Side-chain swaps in a minibinder against a phosphatase

The target is 2-hydroxy-3-keto-5-methylthiopentenyl-1-phosphate phosphatase from Chlorobiota bacterium.

Target sequence: MQDEHLKVHVFCDFDGTITKKDSGDEFFKQFSVFEPYHSQLMDGLFTVTSYYNEVVHKLKHNINQQAIVDFADACETDMYFPQFASLINSYGWHLHIVSDGFRTYIDPILQRILPNNSINVFSNNIISPLSRLNLSQNWKAHYPFADEACTCFCASCKRNIVLSSVHPDALIIYIGDGLSDTCPVTFADMVFAKGKLAAFCNKNGIVHHSWHTFFDIITVLKKRKPVKRDIAKKNRQKAFEQE

Starting minibinder sequence: MKIDGKQPIIVDYKGKKIAAEAEPIKEPGYEYSDYISVQIEDESFHFLRKDDELYLMNGFNDNPELAAAIMAVLEQ

Structure prediction before any mutation:
């Protein structure tokens, strides 16, 4: 039915989707100066990247690797996500994680819930420059997927990640819960939305499947496979022409 | 030092020569030789080569002197 060149790609948000809470917010609450910067972000006084630059710059000097592992171990995740990942693999589909968060906490969480898995993770990094030779930790944010032309509410341009990662004729499933997912869902053939993303989809007439846990998503996918949507195809073509 | 495949390196740390293994990692958003993994003893370190500088990635390392010793080899 599908040939080797037409594959299904699943793009899955991390914070609030795979994790129960926004693990990025929890990370900066624990290890940085979270307020007033987060409230100022929500009030529109920061871009997402300028907010992240601030809170990453203010990371506490007493952080060590064990504290990060302990944080990751305490993060509650959707208990059906590993079974979901196994299902996607059994279909020969491609699972990608797209996140505005940081590999610093994402990777230890993924190691706990999906050990020995090789999944593409499109996300940001916290890096330390050579000044480490002075034994000071001068952490800064690194955004390999930022795009100055992107007008979405994000630090990693999820729209561009989705559009550039797959063949134009690929079938795209998007799974998310938040404001950073509102741009990429318009390019998907099948959408699973909860939270603020579901509200956006309802307001804008975007067809989607509501879900609470990954078990709901598994249930839908066992009954129905994605099919190409004309509007998603048109949206991808329009986005390509406006590059 | 270019790391263009899995290769041994020797790290001088506290007067001892320690064998380690460096490997370029294929990751989205990075050129192949710019993201480097180093396995040494029971620890793993990740480095980014960016703008002719070397950075420690995504790690809060409790042994910064070891990380610095590795970086010195990679900068050779």
């Amino acid at each position: 039915m599908q040939d080797e060149h037409l594959k299904v790609h699943v793009f899955c948000d991390f914070d609030g989707t795979i994790t129960k809470k926004d693990s990025g917010d929890e990370f900066f609450k624990q290890f940085s100066v979270f307020e007033p910067y987060h409230s100022q972000l929500m009030d529109g006084l920061f871009t997402v990247t300028s907010y992240y630059n601030e809170v990453v710059h203010k990371l506490k000097h007493n952080i060590n690797q064990q504290a990060i592992v302990d944080f990751a171990d305490a993060c509650e995740t959707d208990m059906y996500f590993p079974q979901f990942a196994s299902l996607i693999n059994s279909y020969g589909w491609h699972l990608h994680i797209v996140s505005d968060g940081f590999r610093t906490y994402i990777d230890p969480i993924l190691q706990r819930i999906l050990p020995n898995n090789s999944i593409n993770v499109f996300s940001n990094n916290i890096i330390s420059p050579l000044s480490r030779l002075n034994l000071s930790q001068n952490w800064k944010a690194h955004y390999p997927f930022a795009d100055e032309a992107c007008t979405c509410f994000c630090a990693s341009c999820k729209r561009n990640i989705v559009l550039s990662s797959v063949h134009p004729d690929a079938l795209i499933i998007y799974i998310g819960d938040g404001l950073s997912d509102t741009c990429p869902v318009t390019f998907a053939d099948m959408v699973f939305a909860k939270g603020k993303l579901a509200a956006f989809c309802n307001k804008n007439g975007i067809v989607h499947h509501s879900w609470h846990t990954f078990f709901d998503i598994i249930t839908v996918l066992k009954k129905r496979k994605p099919v190409k949507r004309d509007i998603a195809k048109k949206n991808r073509q329009k986005a390509f022409e406006q590059e | 030092m270019k790391i263009d495949g899995k290769q041994p390196i020797i790290v001088d740390y506290k007067g001892k020569k320690i064998a380690a293994e460096a490997e370029p990692i294929k990751e989205p958003g990075y050129e192949y030789s710019d993201y480097i993994s180093v396995q040494i003893e029971d620890e793993s370190f990740h480095f980014l080569r960016k703008d002719d500088e070397l950075y420690l990635m995504n790690g809060f390392n409790d042994n910064p002197e070891l990380a610095a010793a590795i970086m010195a080899v990679l900068e050779q």

All structures and outcomes here are computed predictions, not laboratory measurements.

I can only afford mutants that improve binding, so does A68->R + E75->Q in the binder qualify? It doesn't; predicted binding is about level with the parent, meaning the best design so far. Neither helix position has a steady target contact beforehand. R68 only grazes target L130 and L133, Q75 finds no partner, and binder E65 loses its packing against target L135. Neither swap is kept.

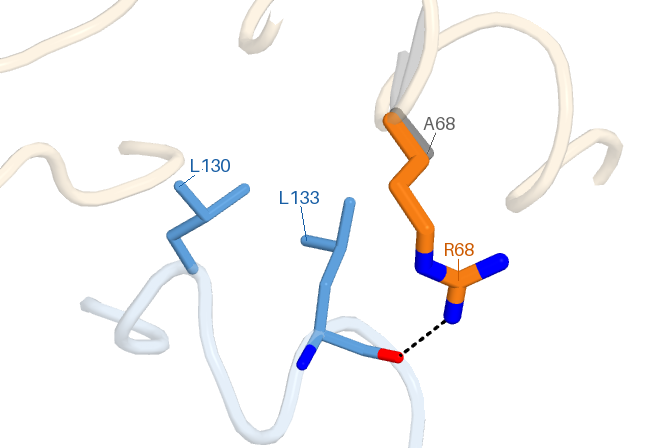
Binder A68->R beside target L130 and L133, with the old side chain gray, the new one orange and target residues blue. These views use one predicted model apiece and draw its polar contacts as dashes; the text goes by what most predictions agree on, which may be fewer bonds.

I need a binder at least as good as the parent. Does E27->I clear that bar? Yes, it roughly matches it in the prediction, though the parent stays. This loop glutamate forms a salt bridge with target R103, whereas the uncharged isoleucine merely brushes target F145. Binder Y30 also loses its hydrogen bond to target N125. The salt bridge appears dispensable here.

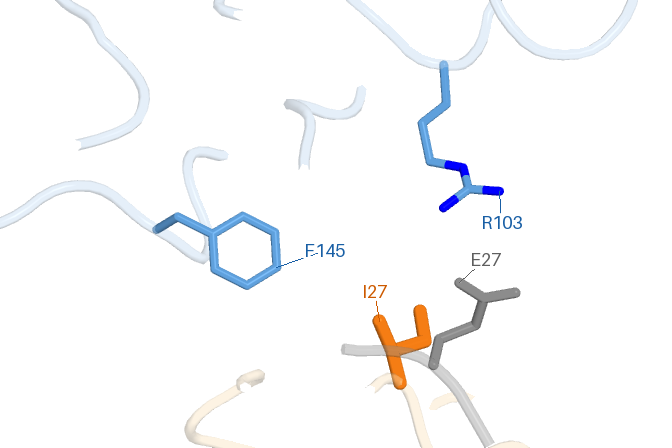
Binder E27->I with target R103 and F145.

How does Y55->K change affinity for the target? Predicted affinity hardly moves, so the tyrosine stays. From its strand, Y55 lies against target I127, S128 and P129, while lysine keeps only I127. Binder L48 and K50 leave target H142, but binder L56 and G59 gain contacts with target S128, which may offset the losses.

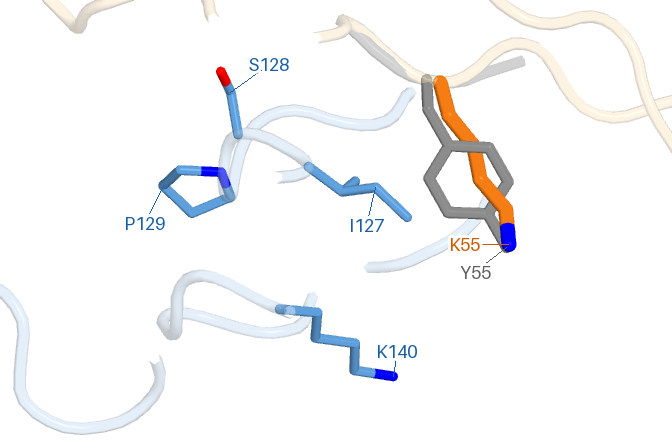
Binder Y55->K with target I127, S128, P129 and K140.

Does S33->Y + G59->E earn a place on a budget reserved for improvements? It does; predicted binding goes up, and this mutant becomes the parent. Both swaps sit in loops. S33 has no steady contact, but the larger, aromatic Y33 reaches target H142. E59, like the glycine, only skims target Q65 and W139. Binder Y30 trades its contacts with target N125 and H142 for hydrogen bonds to target R103 and the V121 backbone. The new ring may help, but neither swap is tested alone.

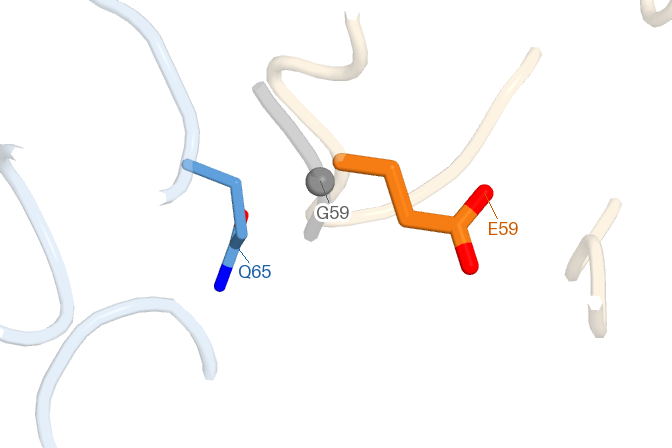
Binder G59->E with target Q65.

Is G29->R + P64->M at least as good as this parent? No, it is predicted to fall far short. Loop residue G29 lightly touches target F122 and F145; arginine rests against F122 and hydrogen-bonds to target S165. In the helix, M64 meets target L130, where proline has no steady partner. However, binder E27 and Y30 lose their bonds to target R103, and binder P28 leaves target N120. Disturbing this loop may cost more than the new contacts return.

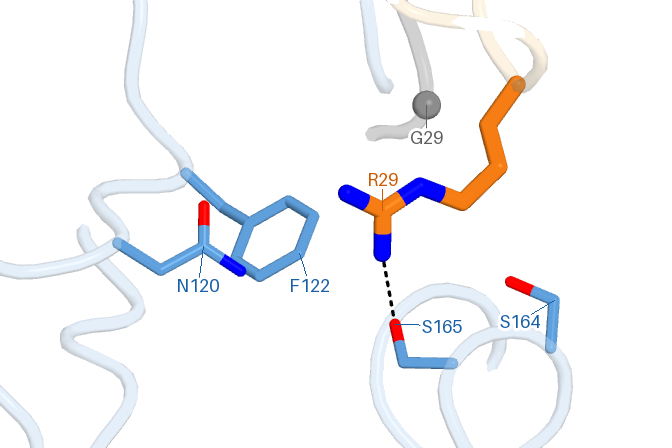
Binder G29->R with target N120, F122, S164 and S165, the old binder laid onto the new pose.

What does E27->D do to affinity? It is predicted to lower it. Aspartate keeps the charge but is one carbon shorter, and the salt bridge with target R103 dwindles to a faint touch. Since isoleucine loses that bridge without penalty in the earlier parent, the loss alone is an incomplete explanation. A charge held closer to the backbone may suit this loop poorly.

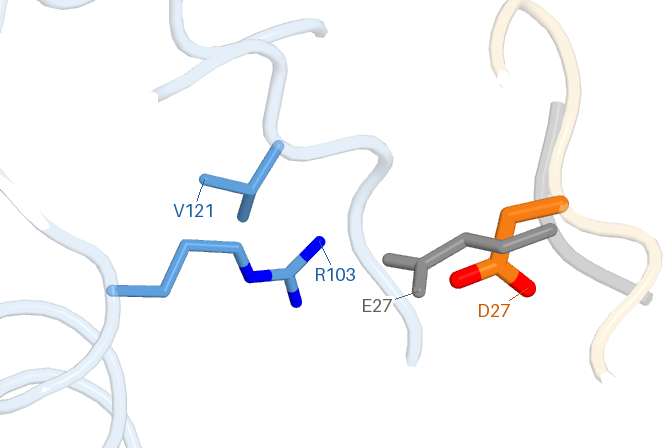
Binder E27->D with target R103 and V121.

If I pay only for stronger binding, does F60->S qualify? It doesn't; predicted binding drops steeply. This loop phenylalanine nestles among target L59, I63, N64, I68, T104, I126 and W139, and its backbone hydrogen-bonds to that of target Q65. Serine holds none of these contacts, and nearby binder N58 loses part of its grip too. A small polar side chain probably cannot fill this largely hydrophobic site.

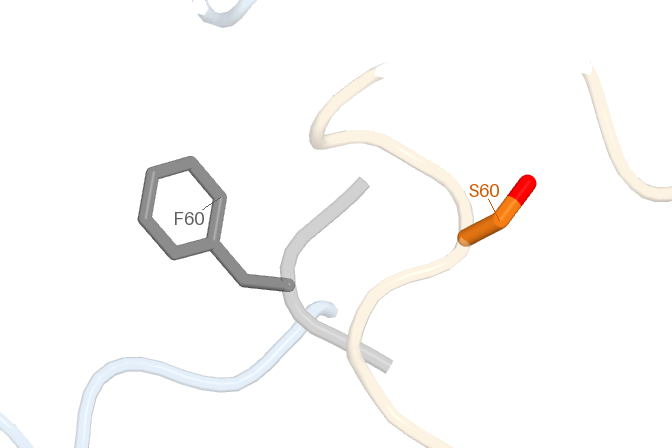
Binder F60->S, with the old binder laid onto the new pose.

Does G29->A hold its own against the parent? No, it fares far worse in the prediction. Glycine makes only glancing contact with target F122 and F145, and the mutant cannot be placed reliably on the target, so contacts offer no explanation. With arginine also present in a much poorer mutant, this loop may need glycine's small size or backbone freedom.

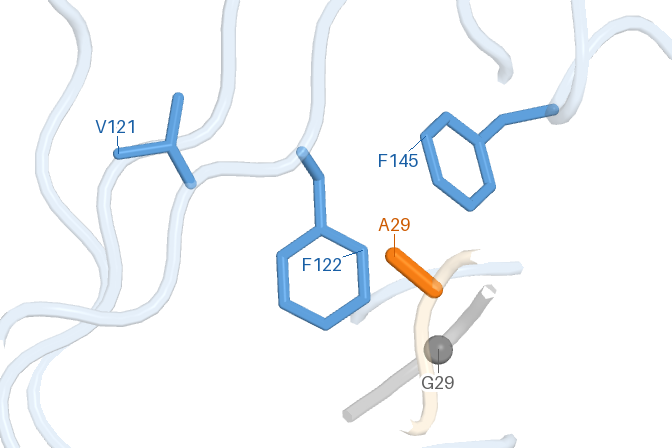
Binder G29->A with target V121, F122 and F145.

How does N61->P affect affinity? It raises predicted affinity, and the swap is carried forward. Neither residue makes steady contact with the target. Elsewhere, binder N58 gains hydrogen bonds to target N125 and the T104 backbone, and binder E65 settles against target L135. Proline restricts backbone motion, so it may steady the loop that presents N58 and F60.

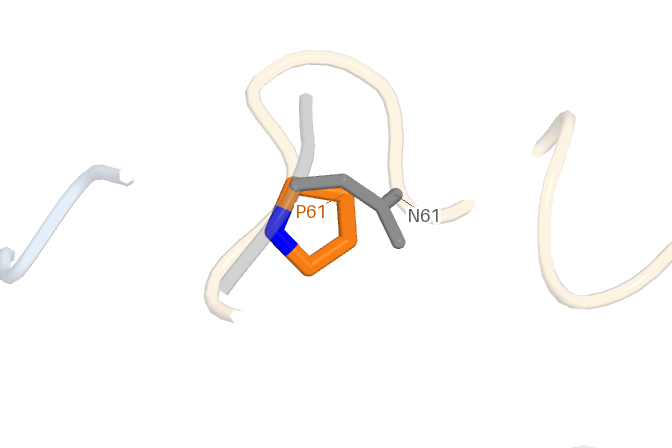
Close-up of binder N61->P.

With funds only for improvements, should I choose Y35->S? No; computed binding falls sharply. This strand tyrosine hydrogen-bonds to target H142, and the serine mutant has no dependable modelled placement. Serine also carries a hydroxyl, but it probably cannot reach as far or replace the ring's bulk.

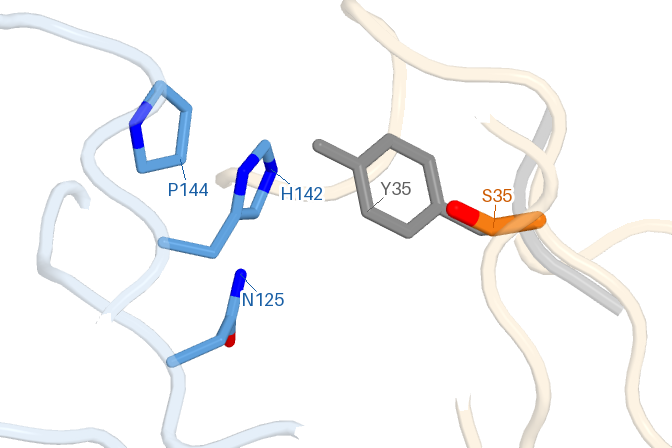
Binder Y35->S with target N125, H142 and P144, the mutant laid onto the earlier design's pose.

Does A67->V clear the bar set by the parent? Yes, it is predicted to surpass it and becomes the new parent. This helix position has no steady target contact before or after. Binder Y35 gains packing against target H142, while binder M57 and A68 lose theirs against target I127 and S131, respectively. These shifts do not clearly explain the gain; the larger valine may improve packing within the binder.

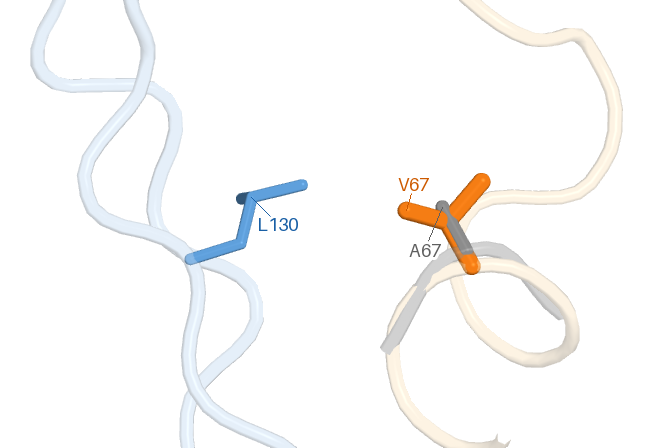
Binder A67->V with target L130.

Which way does N58->D + F60->V move affinity? Downward, by the prediction. Binder N58 makes a network of hydrogen bonds with target T104, N125 and I126. Aspartate keeps much of it but brings a negative charge close to target D107. V60 still touches target I63, N64 and W139, yet misses L59 and I68, which phenylalanine reaches. Binder E27 also loses its salt bridge. Repulsion and an underfilled site are both plausible causes, and this mutant cannot separate them.

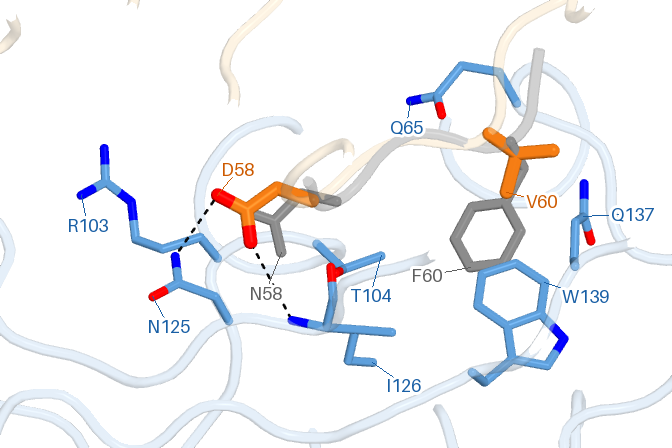
Binder N58->D + F60->V with target Q65, R103, T104, N125, I126, Q137 and W139.

Does L56->W + A72->D qualify as an improvement worth paying for? It doesn't; predicted binding is far weaker. On the strand, W56 retains leucine's backbone hydrogen bond with target S128 and adds packing against target L130 and W139. In the helix, D72 forms a salt bridge with target R132, where alanine has no steady contact. Meanwhile, binder Y30 stops packing against target V121, and binder N58 against target R103. The additions may pull established contacts out of position, though neither swap can be singled out.

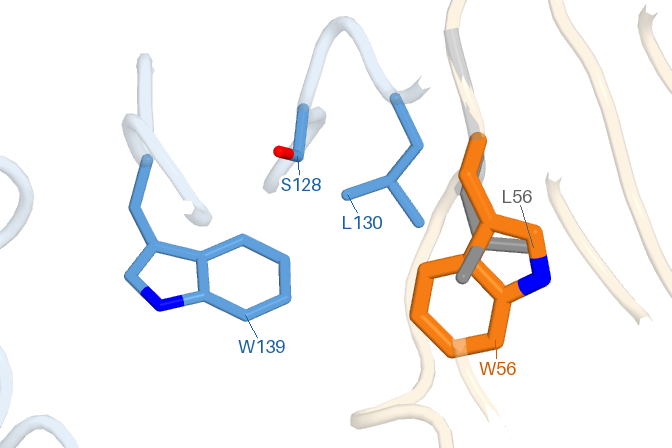
Binder L56->W with target S128, L130 and W139.

Can E27->D match the parent now that P61 and V67 are present? No, it is again predicted to fall short. This time aspartate keeps the salt bridge with target R103, but binder Y30 loses its packing against target V121 and its hydrogen bonds to the backbone of target V121 and S123. Accommodating the shorter acid may shift the loop, consistent with aspartate being a poor fit in both parents.

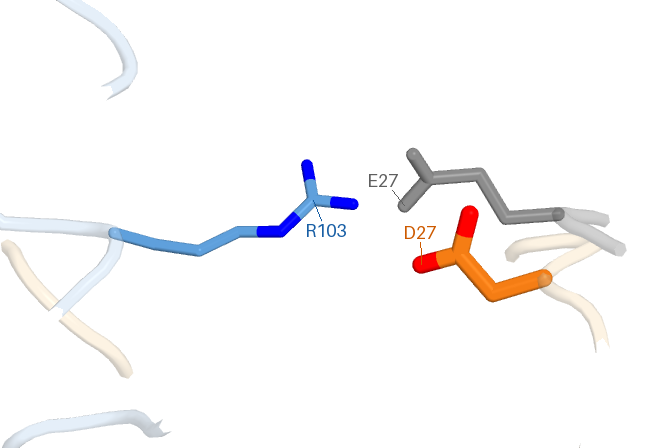
Binder E27->D with target R103.

How does A68->Q alter affinity? It is expected to leave it about the same, and the swap is not kept. The helix alanine has no steady partner, whereas glutamine lies against target L130 and R132 and hydrogen-bonds to the backbone of target S131 and R132. These contacts may only repay the cost of ordering a flexible side chain and stripping away its water.

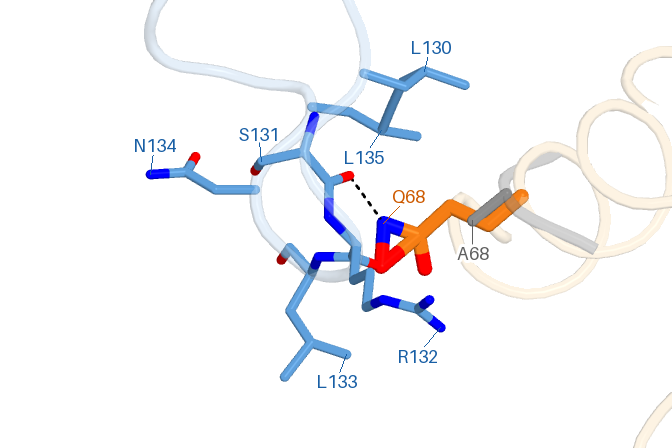
Binder A68->Q with target L130, S131, R132, L133, N134 and L135.

My budget covers only gains in binding, so does L54->K + D62->E make the cut? It doesn't; modelled binding falls a long way. Strand residue L54 skims target S128, P129 and L130, and loop residue D62 brushes target N64. The mutant's position on the target is too uncertain to assign contacts. Replacing leucine with a charge might upset the binder's own packing, but either swap could be responsible.

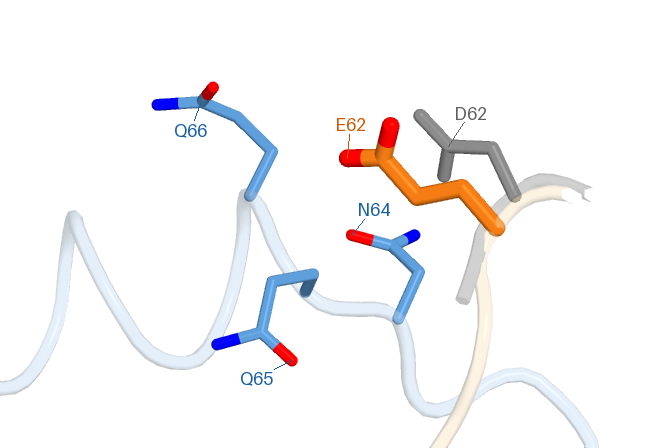
Binder D62->E with target N64, Q65 and Q66, the mutant laid onto the earlier design's pose.

Does L56->Q + M57->A measure up to the parent? No, the prediction puts it far below. Q56 preserves the strand's backbone hydrogen bond with target S128. Methionine's packing against target N125 disappears, however, leaving A57 in faint contact with target I126 and I127. Binder Y30 also loses its hold on target V121 and S123. Hydrophobic bulk on this strand may support the wider interface, though each swap's share is unknown.

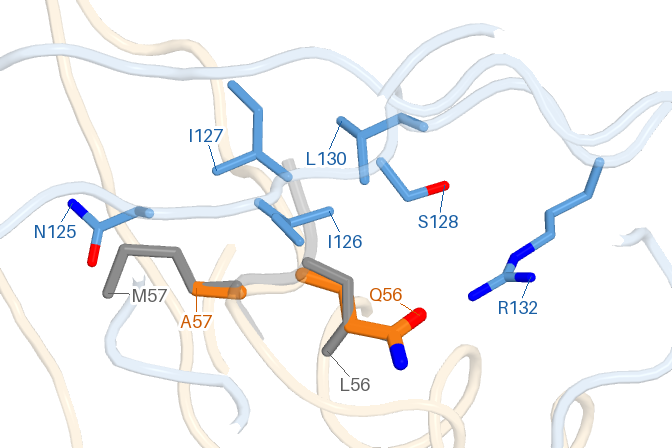
Binder L56->Q + M57->A with target N125, I126, I127, S128, L130 and R132.

What happens to affinity with D62->Y? Predicted affinity stays about level, so the parent stands. Where aspartate just grazes target N64, tyrosine spreads across target N64, Q65 and Q66 and hydrogen-bonds to the Q66 backbone. Binder V67 also meets target L130. The contacts do not explain why this broader footprint brings no gain.

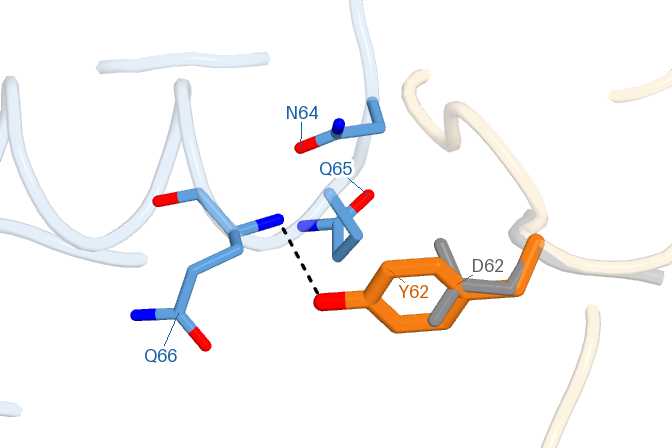
Binder D62->Y with target N64, Q65 and Q66.

The best design overall carries S33->Y + G59->E + N61->P + A67->V. It is predicted to bind far better than the starting design, and its interface is modelled with confidence.

Final sequence: MKIDGKQPIIVDYKGKKIAAEAEPIKEPGYEYYDYISVQIEDESFHFLRKDDELYLMNEFPDNPELVAAIMAVLEQ

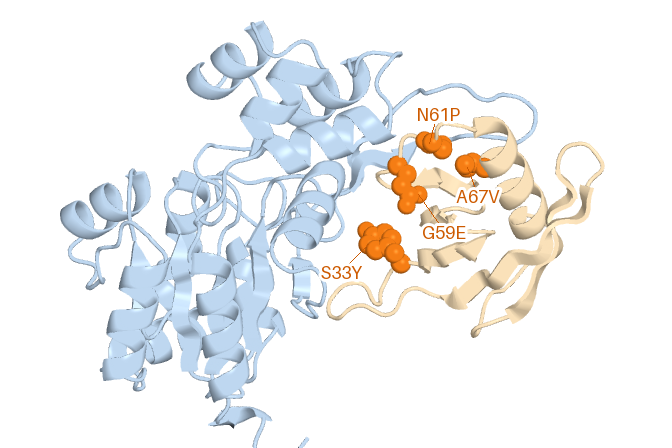
The final complex, with the target pale blue, the binder pale orange and side chains that differ from the start as orange spheres.

Against this target, the predictions favor a large hydrophobic ring at binder position 60, seated among target L59, I63, I68 and W139, and a neutral asparagine at 58 bonding to target T104, N125 and I126. The adjoining binder strand pairs with the backbone of target S128, and the best design keeps its hydrophobic L54, L56 and M57. Binder tyrosines carry much of the rest: Y30 at target R103, V121 and S123, and Y33 and Y35 at target H142. Proline at binder position 61 and valine at 67 help without steady target contacts, perhaps by supporting the binder's shape.

The predictions argue against replacing binder G29, shrinking Y35 or F60 to serine, or putting aspartate at 27. Less certainly, because those swaps come in pairs, they disfavor a negative charge near target D107 and tryptophan or glutamine at binder position 56. Extra contacts from binder positions 62 and 68 bring no clear gain, so the predictions favor preserving the fit around Y30, N58 and F60 over simply touching more of the target.